# Minibinder variants against a glyoxalase/bleomycin resistance protein/dioxygenase

The target is a glyoxalase/bleomycin resistance protein/dioxygenase.

Target sequence: MPADRGPPREAPGFRLHHVQLAIPPGGEAAASAFYEGLLGLAPLPKPAHLATRGGLWYSLGPNELHLGVEVGFRPATKAHPAFLVGDLEGLRRRLDEAGSRTYEDAPLPGYRRFYALDPFGNRLEFLTADSV

Starting binder sequence: QKRPMTKKERFLKLFLRATIKGLRQAIKDGMPDAPELLRYYQRHYRKFLAEGGGDNDPDDALYATDEQ

A model of the two together, with the target as the first chain:
Amino acid sequence: MPADRGPPREAPGFRLHHVQLAIPPGGEAAASAFYEGLLGLAPLPKPAHLATRGGLWYSLGPNELHLGVEVGFRPATKAHPAFLVGDLEGLRRRLDEAGSRTYEDAPLPGYRRFYALDPFGNRLEFLTADSV
Amino acid sequence: QKRPMTKKERFLKLFLRATIKGLRQAIKDGMPDAPELLRYYQRHYRKFLAEGGGDNDPDDALYATDEQ
Repeated sequence: MPADRGPPREAPGFRLHHVQLAIPPGGEAAASAFYEGLLGLAPLPKPAHLATRGGLWYSLGPNELHLGVEVGFRPATKAHPAFLVGDLEGLRRRLDEAGSRTYEDAPLPGYRRFYALDPFGNRLEFLTADSV
Repeated sequence: QKRPMTKKERFLKLFLRATIKGLRQAIKDGMPDAPELLRYYQRHYRKFLAEGGGDNDPDDALYATDEQ
């Protein structure tokens, strides 16, 4: 029998709740300046029993961004989150002025985008849909 | 001739200093890319000072160079 791709599986009921990035021990002040100060993300309180582990939580609309402290931290070379943003060019100007590395990669059809590194080398993607 | 820093300049100074401090700790903790990142942000801090963003803070040298 040829390999038949049967009917598409029913979409699972997954919803994104949060994304976690790692930061090195002692990186919370630099992370706060970047994610809260430059990106403008609103901080979320951590439950008390988790707050002793360090790290920071931020709101992403219906979702969350978590920064966890990782002993032996190394930034991933490829893995990254992507954020839809309302004012892409304004964000890029703020990041460039602060000295954050911003750069481009191959086009993603239907979007304008750029990449940036956070203070610890975490790769981040920022994009907005092309206007019609 | 000293002038007060603007609000934008004060924020940028805080951001760059926090980043440099965090990267120095990351170097102590063995993060492989931290030395290159530290040099990058130190250069940016020196540029910030040269473009009139400083207030002649005696601690500026602690953040602008690799000296201990």

Every complex described here is a computed model, and every binding outcome is a prediction drawn from those models rather than a measurement.

## The binder's two helices and their connecting loop

Round 1 makes L37→N in the binder's second helix, and the variant is predicted to bind more weakly than the starting design. Neither has a reliable placement on the target, so contacts cannot explain the difference. Asparagine is more polar than leucine and less suited to a helix, which may contribute. The start remains the best design so far.

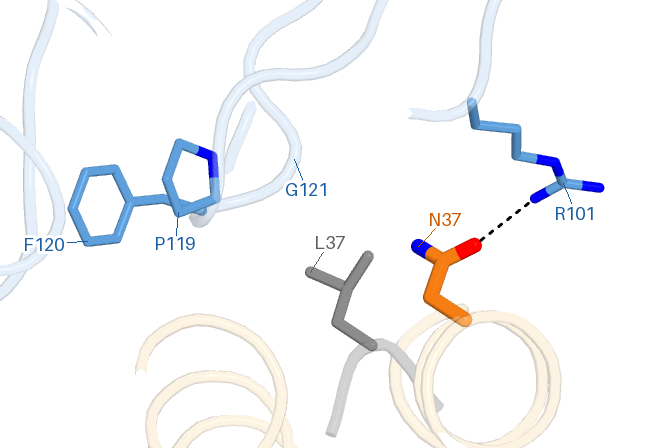
Binder mutation L37→N, with the old side chain in gray, the new one in orange and target R101, P119, F120 and G121 in blue. Each close-up shows one of several predicted models, with close polar atoms joined by dashes; the text counts only contacts that most of the models share.

Round 2 pairs F15→A with T19→L in the first helix, and together they are expected to reduce affinity. The binder's position is still uncertain. One mutation removes an aromatic ring and the other adds hydrophobic bulk a turn away, but their effects cannot be separated. Neither is kept.

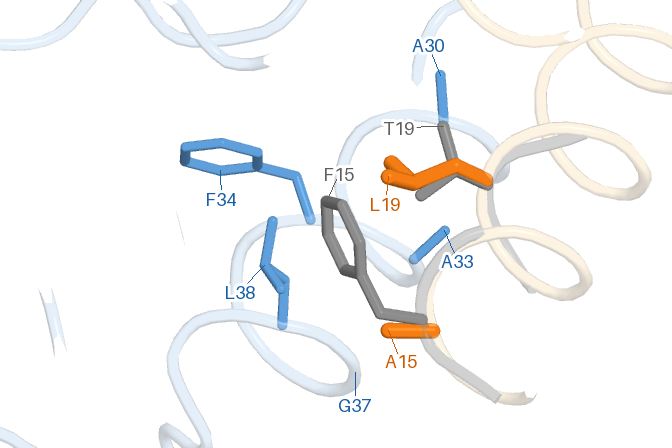
F15→A and T19→L near target A30, A33, F34, G37 and L38, with the old binder laid onto the new pose.

In round 3, D29→M and D33→I make the modelled interaction weaker. Each replaces an acidic side chain with a hydrophobic one, on either side of the binder's loop. The added nonpolar surface does not yield a dependable pose, leaving no contacts to interpret, and both aspartates stay.

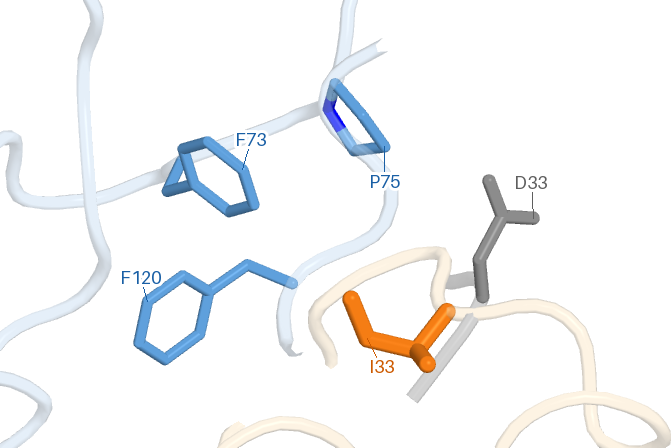
D33→I beside target F73, P75 and F120.

Round 4 tries M31→L in the loop itself, which is expected to hurt. Leucine keeps the position hydrophobic but is branched and less flexible than methionine. With the docking unresolved, it is unclear whether that difference in shape is responsible. The mutation is dropped.

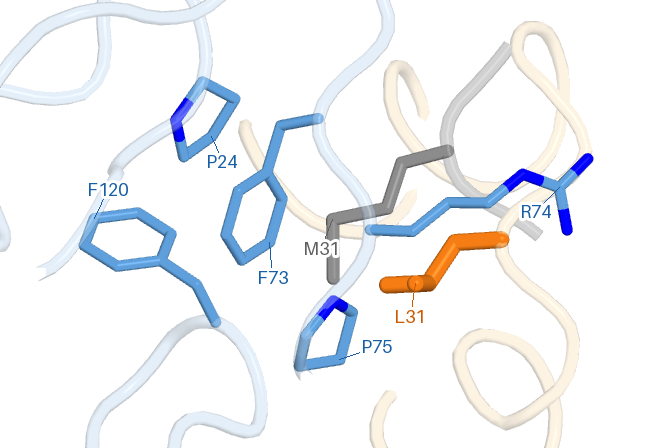
M31→L among target P24, F73, R74, P75 and F120.

Round 5 combines F15→M with D33→M, and predicted binding is weaker than for the start. The binder gives up a ring and a negative charge for flexible, nonpolar chains. It again lacks a well-defined position, so the cause remains open, and the starting design stands.

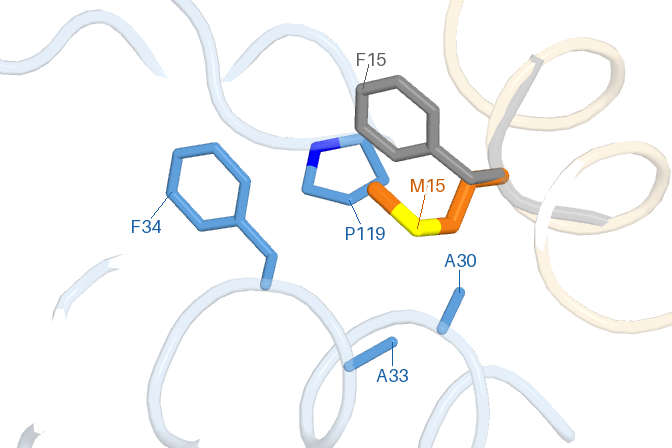
F15→M near target A30, A33, F34 and P119, with the old binder laid onto the new pose.

## The first helix and the loop

Round 6 makes F11→I, and the modelled interface improves. The binder now takes a defined position, with I11 just grazing target G37 and L38. So light a contact is unlikely to supply much attraction; more plausibly, the smaller side chain lets the binder's first helix settle against the target helix where the ring did not fit. This becomes the best design so far.

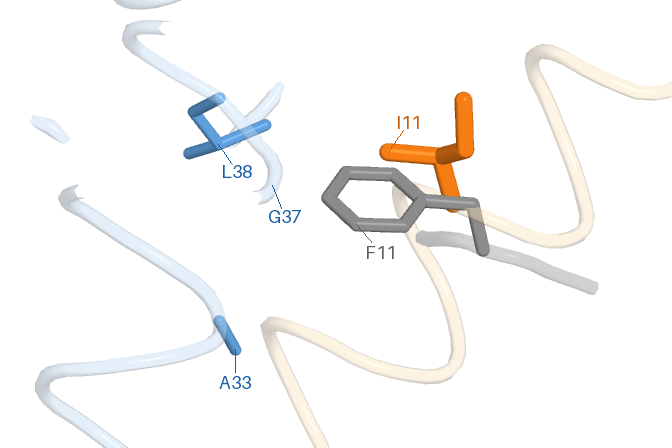
F11→I next to target A33, G37 and L38.

In round 7, A18→M is expected to reduce affinity sharply. Binder A18 rests against target A30, and with methionine there the complex can no longer be modelled reliably. An alanine facing an alanine lets two helices approach closely, so a long side chain probably forces them apart. A18 stays.

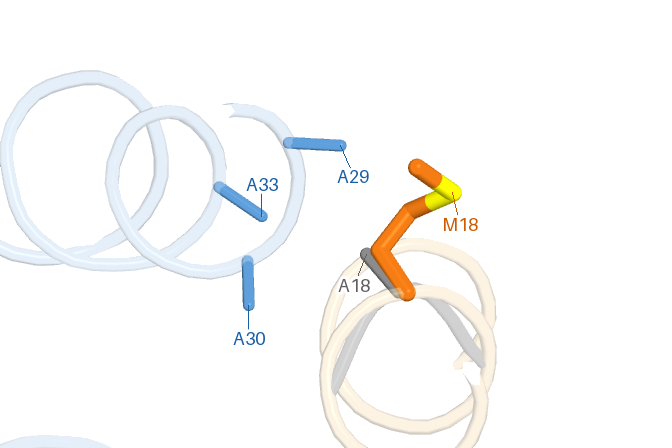
A18→M by target A29, A30 and A33, with the variant laid onto the earlier design's pose.

Round 8 introduces M31→K, and the modelled interaction gets much weaker. Binder M31 lies against the aromatic target residues F73 and F120, whereas the lysine variant has no settled placement. Lysine has a similar reach but ends in a charge, which is likely costly to bury beside those rings. Methionine is retained.

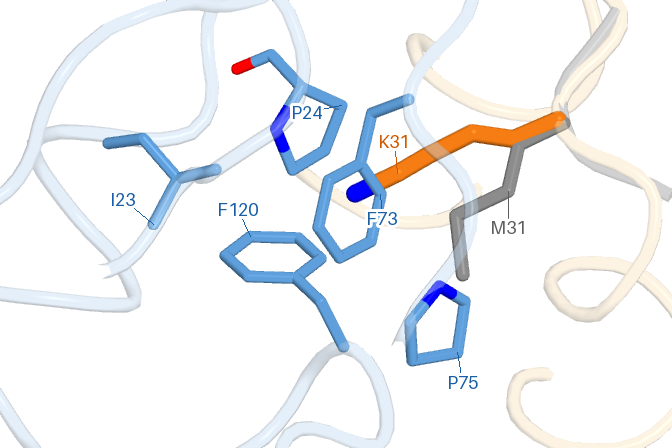
M31→K among target I23, P24, F73, P75 and F120, with the variant laid onto the earlier design's pose.

With A18→L in round 9, the design is predicted to bind far more weakly. The close fit of binder A18 against target A30 gives way to an uncertain pose. Leucine, like methionine, is hydrophobic and comfortable in a helix, so size is the likeliest problem for both. The best design so far still carries only F11→I.

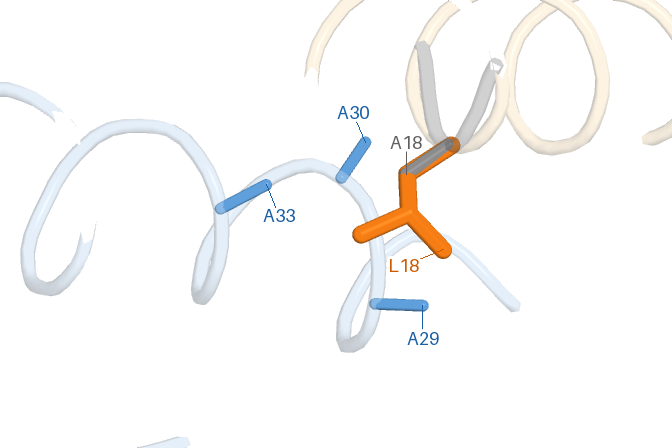
A18→L by target A29, A30 and A33, with the variant laid onto the earlier design's pose.

## The first helix and the start of the second

Round 10 brings G22→A and D33→E, and the modelled interface improves greatly. Binder G22 brushes target G26 and F120; alanine keeps those light contacts and also reaches target G27 and A30. Binder D33 only skims target P75, while the longer glutamate lies against R74 and P75 and forms a salt bridge with R74.

Elsewhere, binder Y41 comes to rest on target P119, and binder H44 loses its packing on target A98 and its hydrogen bonds to the backbone of E97 and G99. Alanine may steady the first helix while glutamate brings its charge within reach of the arginine, but this round cannot divide the credit. Both mutations are carried forward.

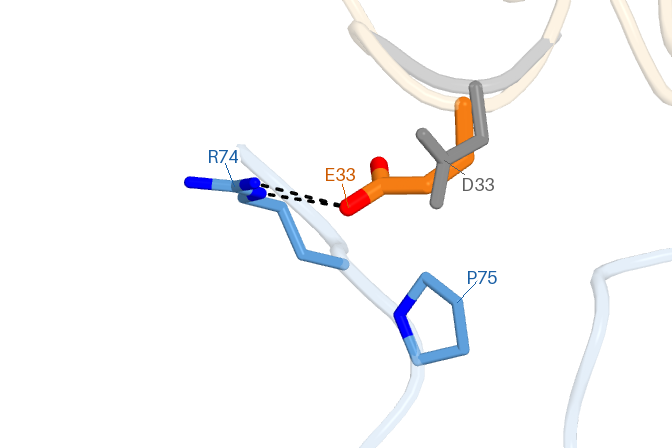
D33→E alongside target R74 and P75.

Round 11 tests I11→V with E33→V, a pair expected to hurt considerably. Binder V11 grazes target G37 and L38 much as isoleucine does. Binder V33 still meets target P75 but loses both the packing and the salt bridge with R74. The contacts point to position 33 as the likelier cause, although the pair does not isolate it. Neither valine is kept.

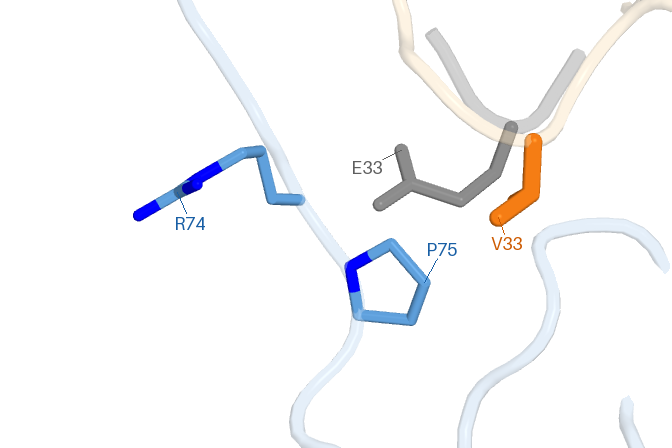
E33→V alongside target R74 and P75.

In round 12, F15→S and E33→N make predicted binding much weaker. Beforehand, binder F15 sits in a hydrophobic patch of target A33, F34, L38 and A98, and binder E33 pairs with target R74. Afterwards the binder cannot be placed with confidence. Serine is small and polar, and asparagine has no charge to offer the arginine, so either could be responsible. Both are discarded.

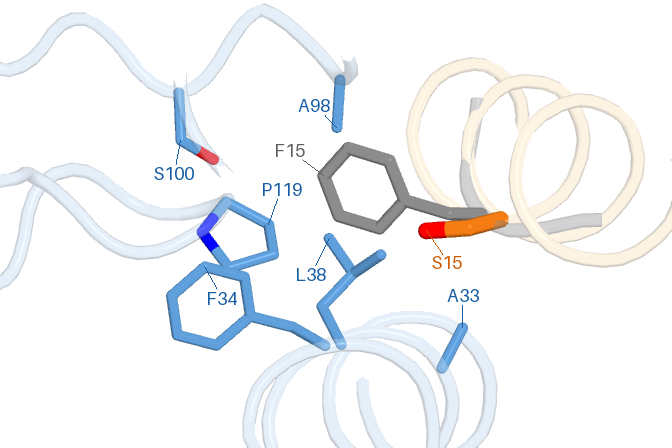
F15→S near target A33, F34, L38, A98, S100 and P119, with the variant laid onto the earlier design's pose.

Round 13 combines I11→L and A18→V, and the modelled interface deteriorates severely. In the best design so far, binder I11 lightly touches target G37 and L38, and binder A18 fits against target A29 and A30. The variant has no reliable pose. Crowding by valine would agree with the other enlargements at position 18, though leucine at 11 may also matter. I11 and A18 remain.

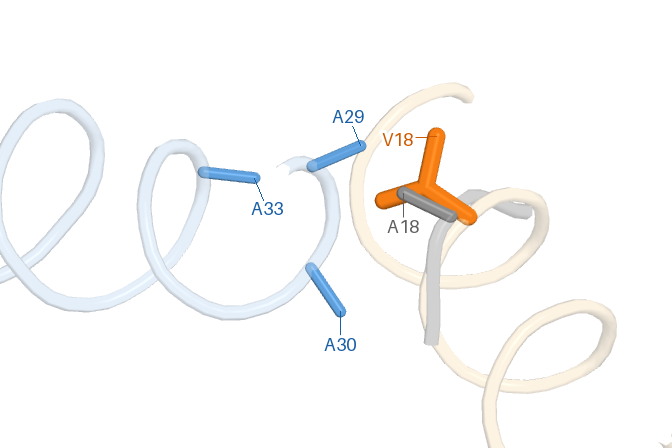
A18→V facing target A29, A30 and A33.

Round 14 makes F15→V and Y41→I, which are expected to reduce affinity greatly. Binder F15 covers target A33, F34, L38 and A98, and binder Y41 lies on target P119; without the two rings, the docking becomes uncertain. The replacements are hydrophobic, so the loss may reflect their shorter reach or their branching near the backbone, which helices accommodate less readily. Neither can be blamed alone, and both rings stay.

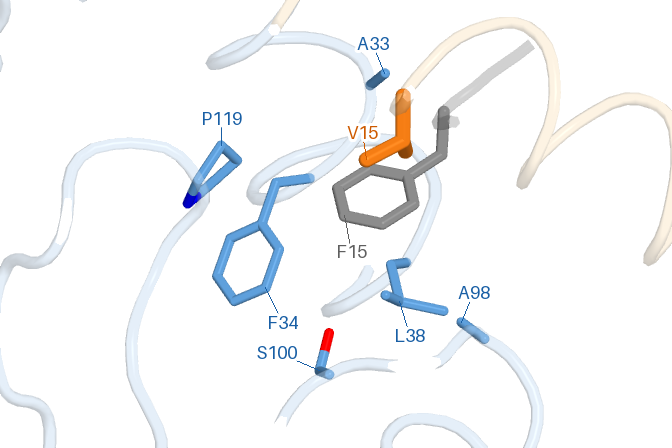
F15→V facing target A33, F34, L38, A98, S100 and P119.

## Around target E97 to R101, and target R74

With L12→R in round 15, the design is predicted to bind more tightly. Binder L12 leans on target A98. Arginine preserves that contact and adds a hydrogen bond to the backbone of target E97, probably because its long stem can pack while its tip reaches a carbonyl near the end of the target helix. Binder F15 also gains contact with target S100, while binder Y40 stops packing against target G99. R12 joins the best design so far.

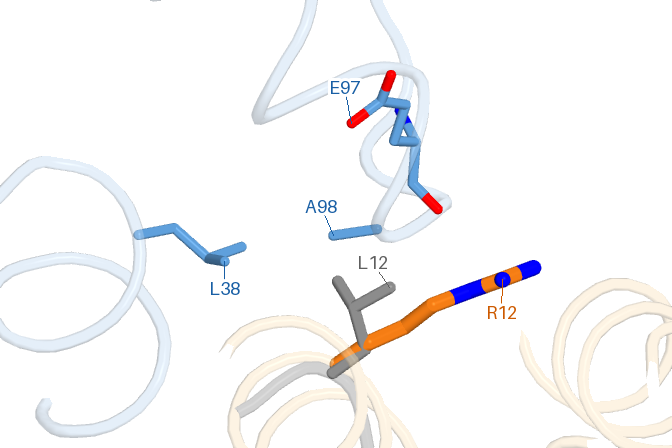
L12→R near target L38, E97 and A98.

Round 16 tries E33→L, and the modelled interaction gets weaker. Glutamate's salt bridge to target R74 and its packing against R74 and P75 disappear, and leucine finds no lasting contact of its own. Binder M31 also loses touch with target P75, as does binder L37 with target G121. This single mutation shows that glutamate contributes in its own right, perhaps by holding this end of the binder in place. E33 is retained.

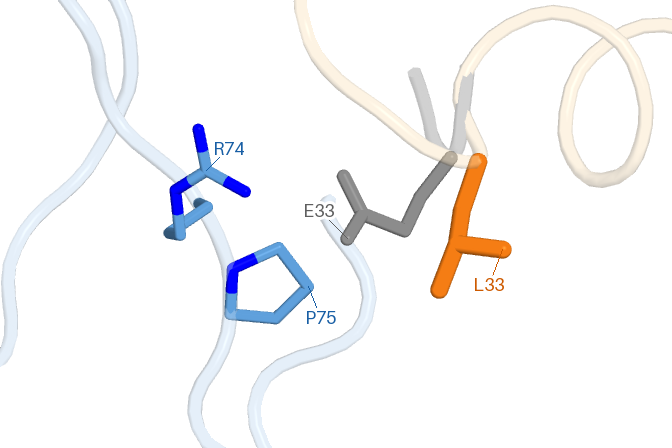
E33→L alongside target R74 and P75.

In round 17, K8→R leaves predicted affinity about the same. Either side chain forms a salt bridge with target E97, suggesting that both ways of presenting a positive charge serve here. Binder A18 shows added packing against target A29, without a clear overall benefit. The best design so far keeps K8.

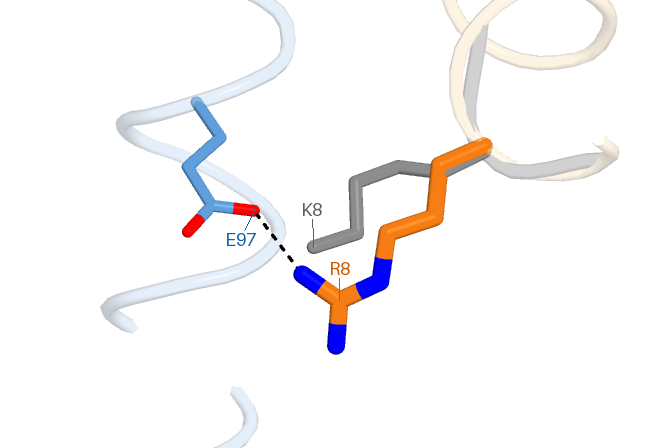
K8→R opposite target E97.

Round 18 makes L16→V, and the modelled interaction is essentially unchanged. Both side chains only skim target A98. Binder Y40 gains packing against target G99, and binder H44 packs against target A98 and hydrogen bonds to its backbone, while binder Y41 loses its contact with target P119. These shifts may offset one another. The mutation is not adopted.

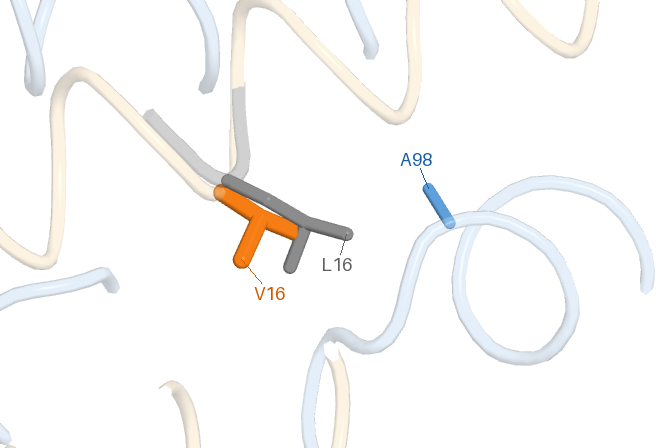
L16→V next to target A98.

Round 19 pairs L14→K with H44→Q, and they are expected to enhance affinity. Binder position 14 brushes target A33 before and after, and glutamine rests on target G99 as histidine does. The only new feature is that binder R43 comes near target R101, a pairing of like charges that would normally be unfavorable. The contacts therefore do not explain the gain. Lysine may suit a largely exposed position better than leucine, but neither mutation is tested alone. Both are kept.

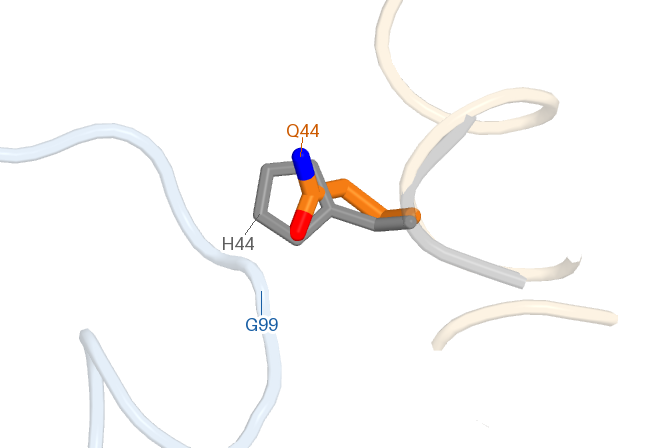
H44→Q next to target G99.

## The whole interface

The best design overall comes from round 19. It carries F11→I, L12→R, L14→K, G22→A, D33→E and H44→Q, and is predicted to bind far more tightly than the start, in a confidently modelled complex.

Final binder sequence: QKRPMTKKERIRKKFLRATIKALRQAIKDGMPEAPELLRYYQRQYRKFLAEGGGDNDPDDALYATDEQ

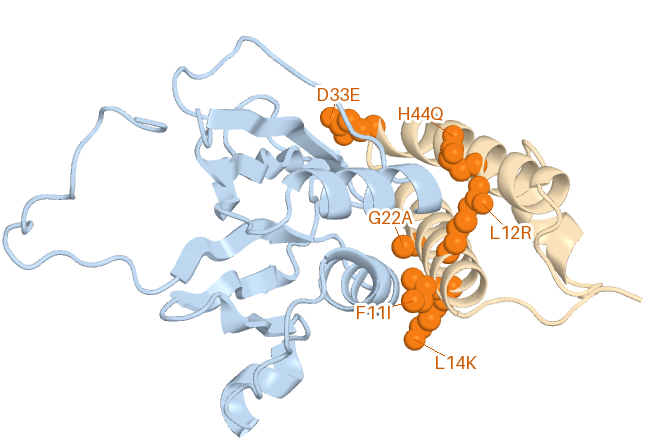
The final complex, with the target in pale blue, the binder in pale orange and the side chains that differ from the start as orange spheres.

Along the binder's first helix, the predictions favor side chains sized to the surface opposite. Binder F15 spans target A33, F34, L38, A98 and S100, and every variant replacing it fares worse, though always with a second mutation. Position 18 does best as alanine against target A29 and A30, and isoleucine is preferred to phenylalanine at 11. In the loop, the models favor flexible, nonpolar M31 against target F73 and P75. Binder L37 on target F120 and G121, and binder T19 and Y41 on target P119, extend this packing.

Around it, the predictions favor long polar side chains that reach a partner: glutamate at binder position 33 for target R74, arginine at 12 for the backbone of target E97, and either lysine or arginine at 8 for that residue's charge. The final model also has a salt bridge from binder E36 to target R101 and a hydrogen bond from binder Y40 to the backbone of target G99, though neither position is varied. The binder changes that the predictions disfavor are added bulk at 18, lysine or leucine at 31, asparagine at 37, an uncharged residue at 33 and, less directly, loss of the ring at 15.